Biochemist: The target is a DUF1642 domain-containing protein: MTEKVKVPRGVDDAIKWAREKGYTDCGIILATQFVPIKFNFEVIARWMVDGENDDRLLDALVNGYEVEPEYKVGDWVVFVDILGASLVGKVEGFNDGGFIRTDIRLDDMPKQWFLAKSLRHATPEEIKVEQERRLWAGIGRGIKEFRIGDTVELTRQLGFKIYLEKQIEVAEKQYELGVVTGVYPGESFISFEECDSNA

The starting design is a 74-residue minibinder: SRLERYKRERDRIRENLSPEFKEALRRALRELKEENEGISEEELEEMEEEMEEELEPFIDRLAEKKARKIIEEE

Here is the predicted structure of the unmutated complex.
Amino acid sequence: MTEKVKVPRGVDDAIKWAREKGYTDCGIILATQFVPIKFNFEVIARWMVDGENDDRLLDALVNGYEVEPEYKVGDWVVFVDILGASLVGKVEGFNDGGFIRTDIRLDDMPKQWFLAKSLRHATPEEIKVEQERRLWAGIGRGIKEFRIGDTVELTRQLGFKIYLEKQIEVAEKQYELGVVTGVYPGESFISFEECDSNA
Amino acid sequence: SRLERYKRERDRIRENLSPEFKEALRRALRELKEENEGISEEELEEMEEEMEEELEPFIDRLAEKKARKIIEEE
Repeated sequence: MTEKVKVPRGVDDAIKWAREKGYTDCGIILATQFVPIKFNFEVIARWMVDGENDDRLLDALVNGYEVEPEYKVGDWVVFVDILGASLVGKVEGFNDGGFIRTDIRLDDMPKQWFLAKSLRHATPEEIKVEQERRLWAGIGRGIKEFRIGDTVELTRQLGFKIYLEKQIEVAEKQYELGVVTGVYPGESFISFEECDSNA
Repeated sequence: SRLERYKRERDRIRENLSPEFKEALRRALRELKEENEGISEEELEEMEEEMEEELEPFIDRLAEKKARKIIEEE
């Protein structure tokens, strides 16, 4: 049994659109190869240029195709809740119904299943913010919640550590922390694990 | 034989596909002219002839794949 061609979701959408509009296989091939006037055909054409070419399209149209997964385990994704809040997490798995399991928690509920169309890929900045939030949450704090008794490590003068002795304004403006690379919380010795610290 | 049946189906499909491609091509070129009023009828005829030659390999491969599918589904 021959393995079916795998296509990106965008190509699947474009083929479905063309068939709904009444294009035959011949019409799709023509519009993709020689007269890609419409965006949907440009999507298919671009996919074909990425190495394998027109034979993949012919196979997909004649023998059918499978859609490549949009998400993989380990991908960082965003869910926007009904209040408009962006929640960031990692993909953990999939079920047979097309739902995606993530480590995003909603209202202290256990890990939940999400529809693929309710998610998007997180940007690098969103990932960075969420990773920092998780590190702070691991010691029971909010992002950048420094306290008297902490020792902080600064990147401004590599290797320098500063012990916070007073109720100086650690709030964003007066105490220049630069790029903080770590915190030693004053309340107890705590060990934190980052995603890459185990490499 | 299966080979003879394959060849008959391939040739039959190709014969049916050729006019379908020509019709689709003429339709696409008419739409192109409507969007680009500077293209002459002579230029369109030249494009059509050139594209018909470029389409032959695609017609051949499409017919082969469709014929193979028919034989394999028996």

Where do they meet?

Structural biologist: On a largely helical surface. Binder helices 1 and 2 cover the target's hydrophobic Cys26, Ile29, Leu30 and Phe34, while basic residues on helix 2 pair with its Asp25, Asp54, Asp55 and Asp59. All structures and binding effects here are computed, not measured.

Biochemist: Call the best design at each point the baseline. Would you expect M51Y to help it engage the target?

Structural biologist: No, predicted engagement seems unaffected. Methionine and tyrosine at this helix 2 position both rest against the target's Phe34, so the ring finds no new partner. Met51 stays.

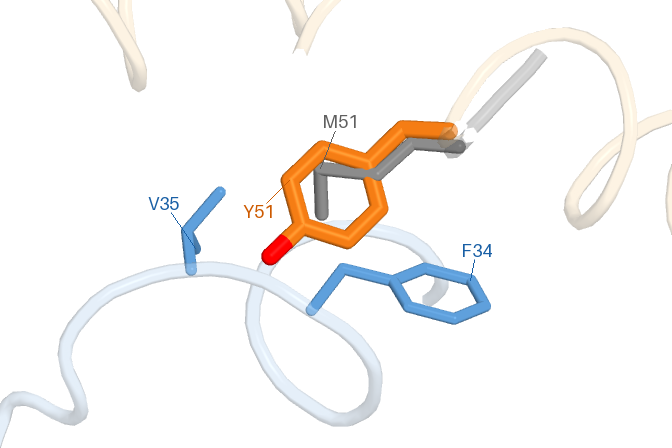
M51Y beside target Phe34 and Val35, with the old side chain gray, the new one orange and target residues blue. In every panel, a dashed line is a polar contact in that particular model; the description keeps to bonds found in a majority of the models.

Biochemist: What is your verdict on L55I: help, hindrance or neither?

Structural biologist: A predicted help. This helix 2 residue keeps the target's Phe34 but loses its Leu30. Elsewhere, binder Arg27 and Glu31 gain target Tyr23, and binder Leu32 gains target Val35, although binder Arg61 leaves target Leu58. Branching nearer the backbone may seat the helices differently, bringing helix 1 into play. L55I joins the baseline.

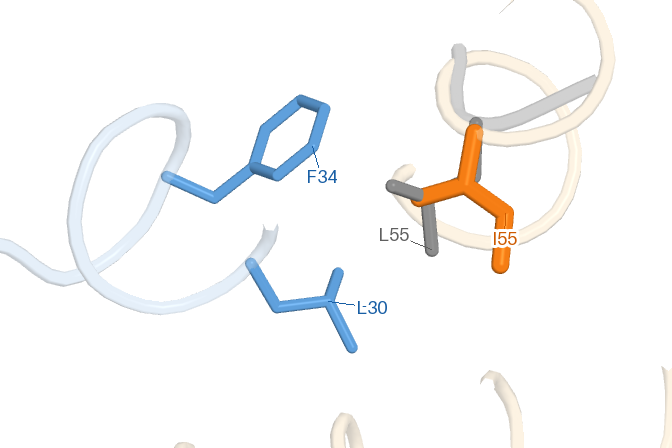
L55I with target Leu30 and Phe34.

Biochemist: Does F21I with F58W enhance binding?

Structural biologist: Yes, it enhances modelled binding. On helix 1, Phe21 covers the target's Cys26, Ile29 and Leu30, whereas Ile21 only grazes Cys26. On helix 2, Trp58 keeps the target's Ile29 and Gln33 and trades Phe34 for Met48, Asp54 and Leu58. Binder Arg27 also gains a hydrogen bond to the backbone of target Lys21. The indole's reach plausibly helps, but this trial isolates neither edit. Both are carried forward.

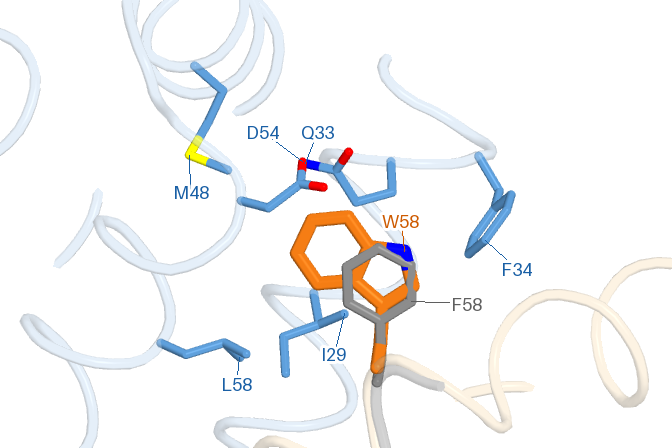
F58W with target Ile29, Gln33, Phe34, Met48, Asp54 and Leu58.

Biochemist: Does A24I leave the target bound more firmly than the baseline does?

Structural biologist: No, far less firmly in the prediction. Ala24, on helix 1, touches the target's Cys26, and isoleucine adds its Gly27 and Leu30. However, binder Arg27 loses target Lys21 and Tyr23, and binder Glu35 loses target Ile37. Branched bulk may lever the helix away. Ala24 stays.

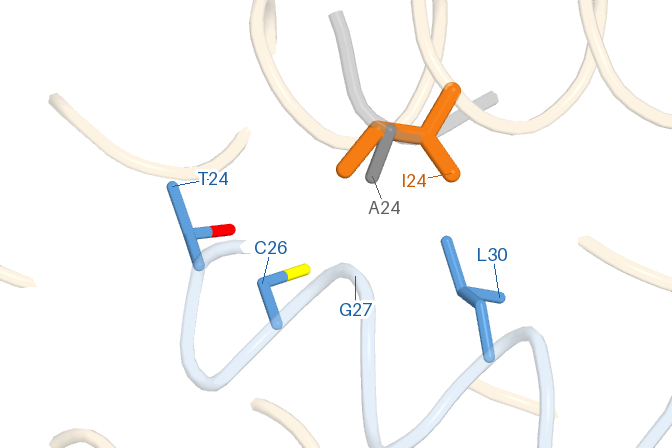
A24I with target Thr24, Cys26, Gly27 and Leu30.

Biochemist: Does the design bind better with I59L?

Structural biologist: No, it is predicted to bind about the same. Ile59, on helix 2, sits against target Cys26. Leucine only brushes it, and binder Ile55 loses target Ile29. Those losses appear tolerable, but the baseline stands.

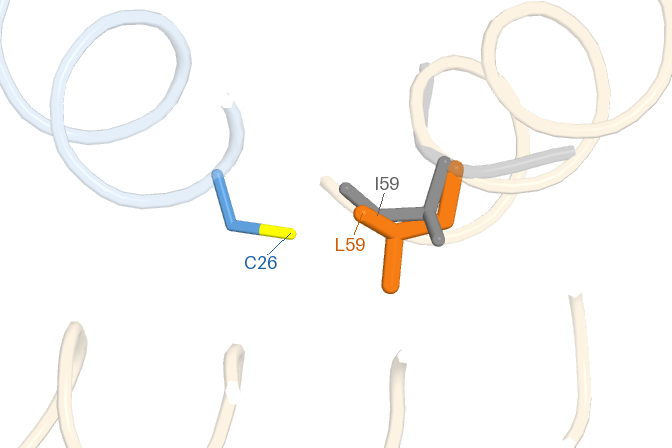
I59L with target Cys26.

Biochemist: Would L17V plus I59Q make a stronger or weaker binder?

Structural biologist: Much weaker, as computed. Position 17, on helix 1, hardly reaches target Cys26 either way, while Gln59 loses isoleucine's contact with it. Binder Leu25 and Ile55 also lose target Leu30 and Ile29, respectively. A polar amide may unsettle this hydrophobic cluster, though the smaller valine could share the blame. Neither is kept.

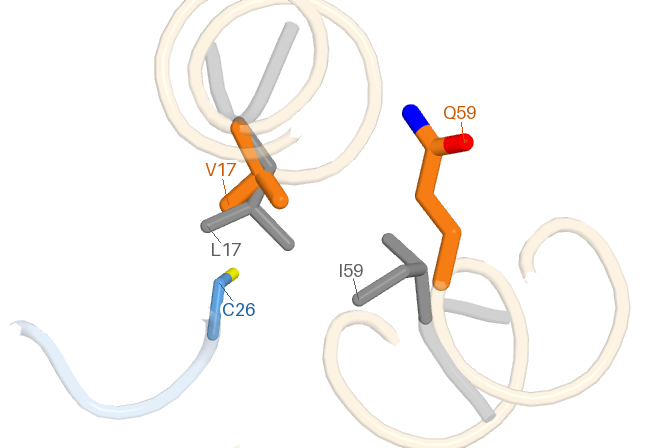
L17V and I59Q with target Cys26.

Biochemist: Would you expect E54D to help engagement?

Structural biologist: No, modelled engagement looks unchanged. Both acids at this helix 2 position lie against the target's Phe34, suggesting that length matters little here. Glu54 stays.

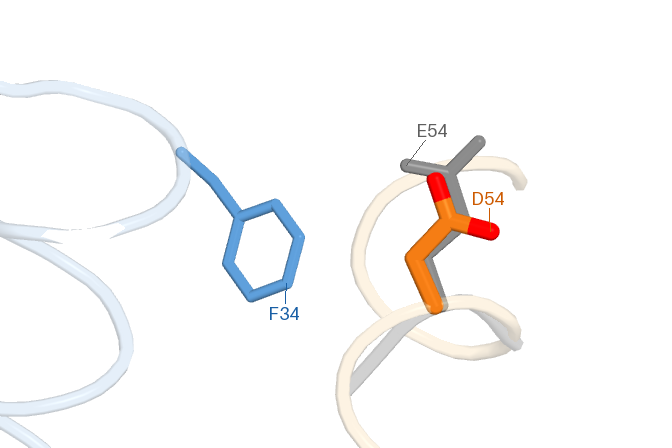
E54D with target Phe34.

Biochemist: Is L62K a help, a hindrance or neither?

Structural biologist: A large predicted hindrance. Leu62, on helix 2, nestles against the target's Ile29 and Leu58. The lysine variant cannot be placed reliably, so its contacts are unknown, but burying a charge among those hydrophobic residues is probably costly. Leu62 stays.

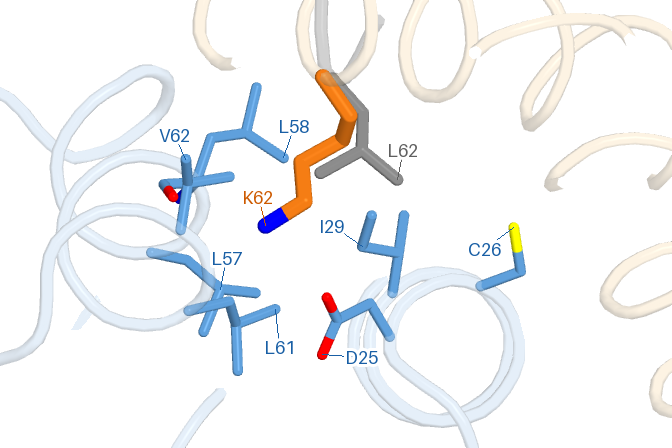
L62K laid onto the baseline's pose, near target Asp25, Cys26, Ile29, Leu58 and Val62.

Biochemist: Does A24E enhance binding?

Structural biologist: No, predicted binding is essentially unaltered. Glutamate keeps alanine's contact with target Cys26, reaches Gly27 and hydrogen-bonds to the target's Thr24, including its backbone. Meanwhile, binder Arg27 loses target Lys21 and binder Trp58 loses target Met48. Gains and losses may cancel, and a flexible polar chain seems to fit where isoleucine does not. The baseline stands.

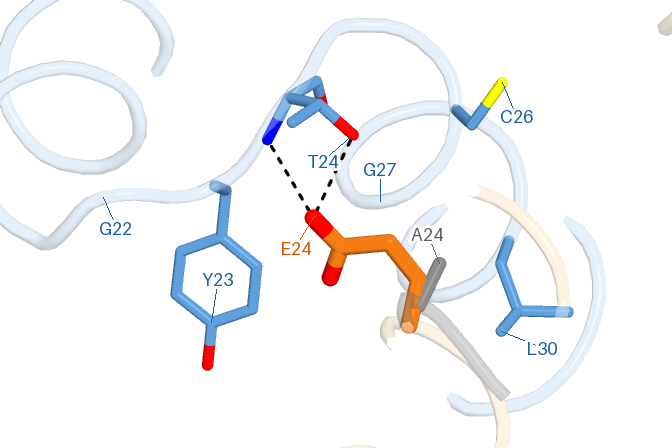
A24E with target Tyr23, Thr24, Cys26 and Gly27.

Biochemist: Is the target held more firmly with L62M?

Structural biologist: No, less firmly, by prediction. Methionine keeps the target's Leu58 but exchanges its Ile29 for Asp25 and Cys26. Binder Lys66 loses its salt bridge to target Asp25, and binder Lys69 its packing against target Val62. Leucine's shape seems to matter as well as its hydrophobicity, and it stays.

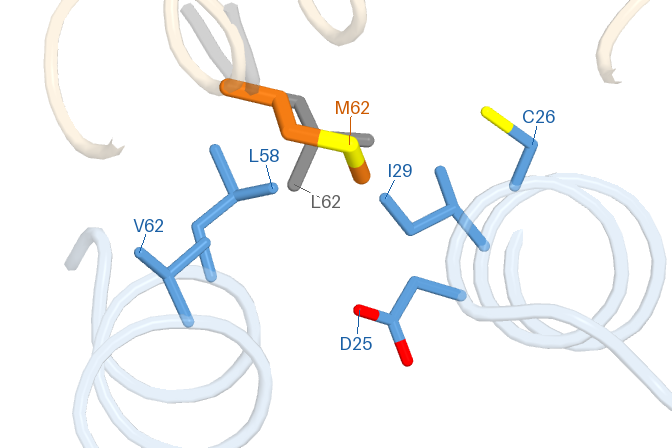
L62M with target Asp25, Cys26, Ile29, Leu58 and Val62.

Biochemist: Is binding better with E20I?

Structural biologist: No, it is expected to be far worse. Glu20, on helix 1, lies against target Cys26, and the variant has no dependable bound arrangement. That contact alone doesn't explain so large an effect. Glu20 stays.

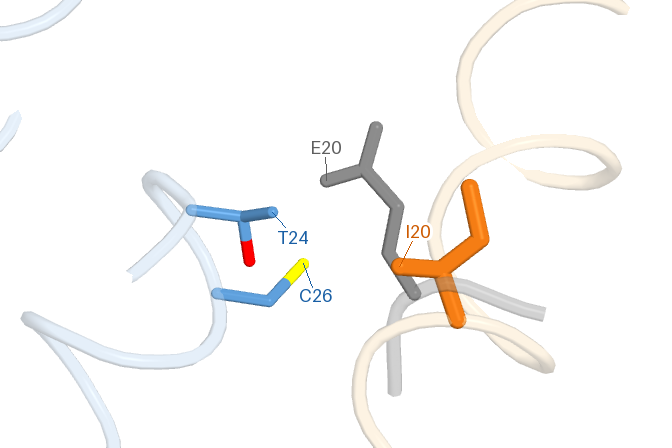
E20I laid onto the baseline's pose, near target Thr24 and Cys26.

Biochemist: With E20Y and R27G together, is the binder stronger or weaker?

Structural biologist: Far weaker in the prediction, with no trustworthy placement. The edits replace the glutamate beside target Cys26 and remove the arginine that holds the target's Tyr23 and Lys21 backbone. Glycine may also loosen helix 1. Either edit could be responsible, and neither is kept.

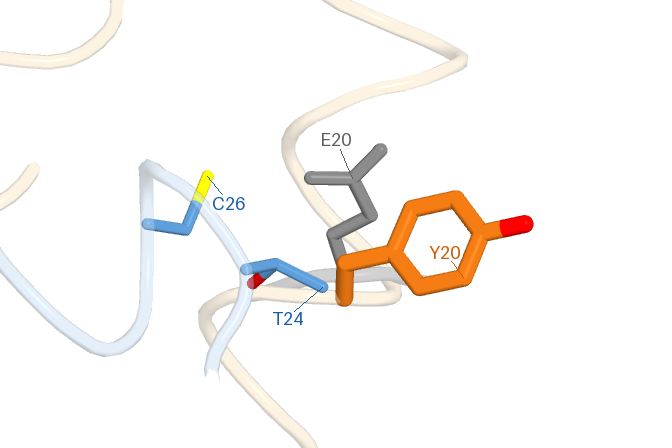
E20Y laid onto the baseline's pose, near target Thr24 and Cys26.

Biochemist: Should L17I with E20A help engagement?

Structural biologist: No, the pair is predicted to hinder it greatly. Ile17 meets target Cys26 more fully than leucine does, but Ala20 makes no lasting contact. The edits aren't separated, though the poor showing of each variant lacking Glu20 suggests that it matters. The baseline stands.

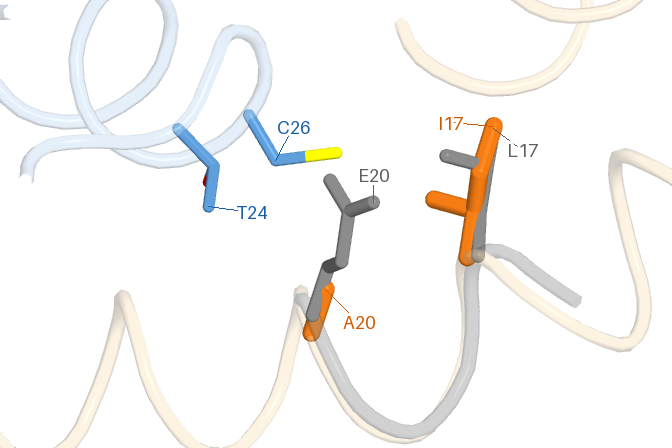
E20A and L17I with target Thr24 and Cys26.

Biochemist: What is your verdict on I55T with L62I?

Structural biologist: A large hindrance, as modelled. Binder Ile55 spans the target's Ile29, Leu30 and Phe34, while threonine retains only Leu30. Binder Ile62 keeps leucine's partners and adds target Cys26, yet binder Trp58 loses target Met48 and Leu58. Lost hydrophobic cover, altered branching or both may disturb the fit. Neither edit is kept.

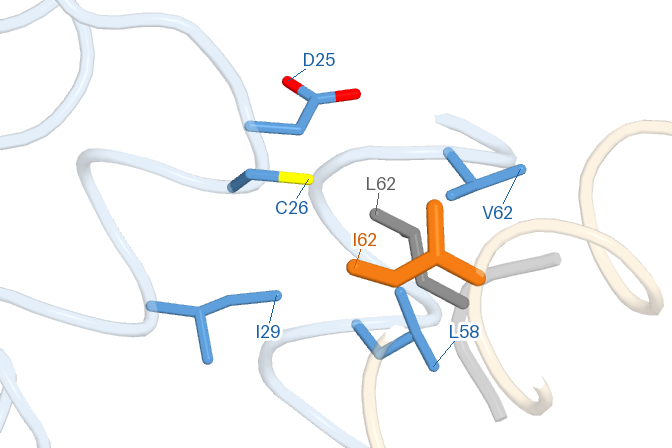
L62I with target Asp25, Cys26, Ile29, Leu58 and Val62.

Biochemist: Does K65N enhance binding?

Structural biologist: No, it sharply reduces predicted binding. Lys65, on helix 2, forms salt bridges with the target's Asp55 and Asp59 and lies along its Leu58 and Val62. The variant's position is uncertain, but a short, neutral asparagine presumably supplies neither the reach nor the charge. Lys65 stays.

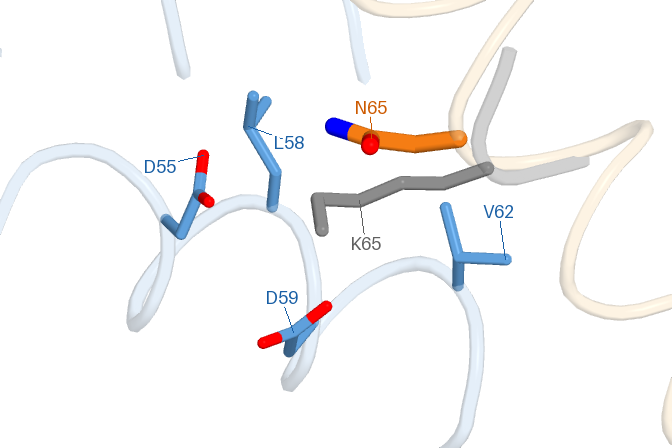
K65N laid onto the baseline's pose, near target Asp55, Leu58, Asp59 and Val62.

Biochemist: Do E54G and I55M leave the target bound more firmly?

Structural biologist: No, about as firmly in the prediction. Binder Gly54 keeps only a trace of glutamate's contact with target Phe34. Binder Met55 covers the target's Ile29, Leu30 and Phe34 as isoleucine does, which may be enough, although binder Ile59 loses target Cys26. The baseline stands.

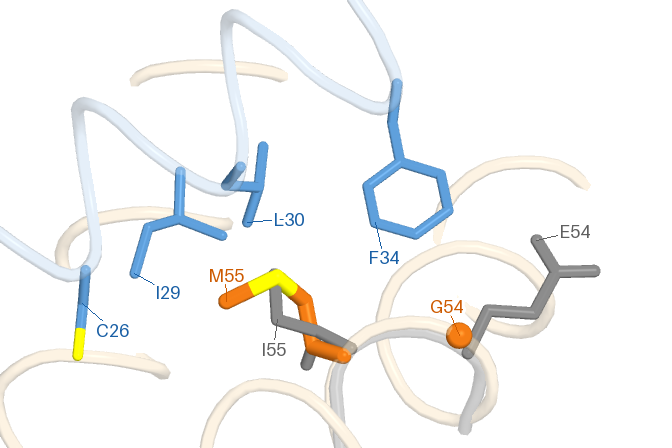
I55M and E54G with target Cys26, Ile29, Leu30 and Phe34.

Biochemist: Which design comes out best overall?

Structural biologist: The one carrying F21I, L55I and F58W, with a confidently modelled interface and far better predicted binding than the start: SRLERYKRERDRIRENLSPEIKEALRRALRELKEENEGISEEELEEMEEEMEEEIEPWIDRLAEKKARKIIEEE

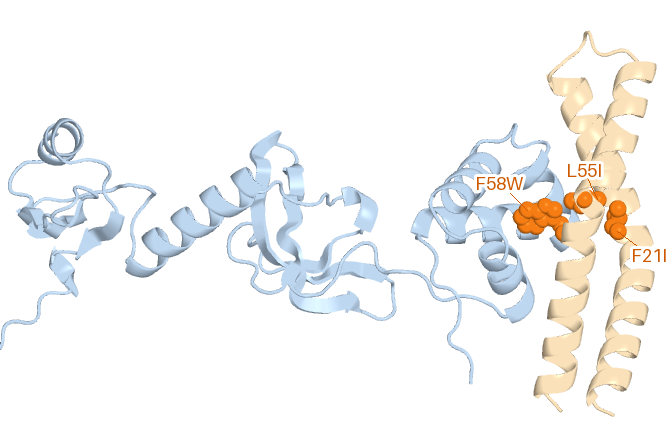
The final complex, with the target pale blue, the binder pale orange and the side chains from F21I, L55I and F58W as orange spheres.

Biochemist: So what does this target want from a binder?

Structural biologist: The predictions favor a closely fitted hydrophobic face on helix 2. Binder Ile55 covers target Ile29, Leu30 and Phe34, and methionine appears acceptable there. Binder Trp58, introduced alongside Ile21, reaches target Met48 and Leu58, and binder Leu62 spans target Ile29 and Leu58. Position 59 takes isoleucine or leucine.

Beside that face, they favor long basic side chains opposite the target's aspartates, notably binder Lys65. On helix 1, they favor keeping Glu20, alanine or glutamate at 24, and probably Arg27 and Glu31 against target Tyr23. Binder positions 51 and 54 look tolerant.

They argue against isoleucine at 24, lysine or methionine at 62, and asparagine at 65. Polar residues at 55 and 59 also look worth avoiding, though that evidence comes only from paired edits.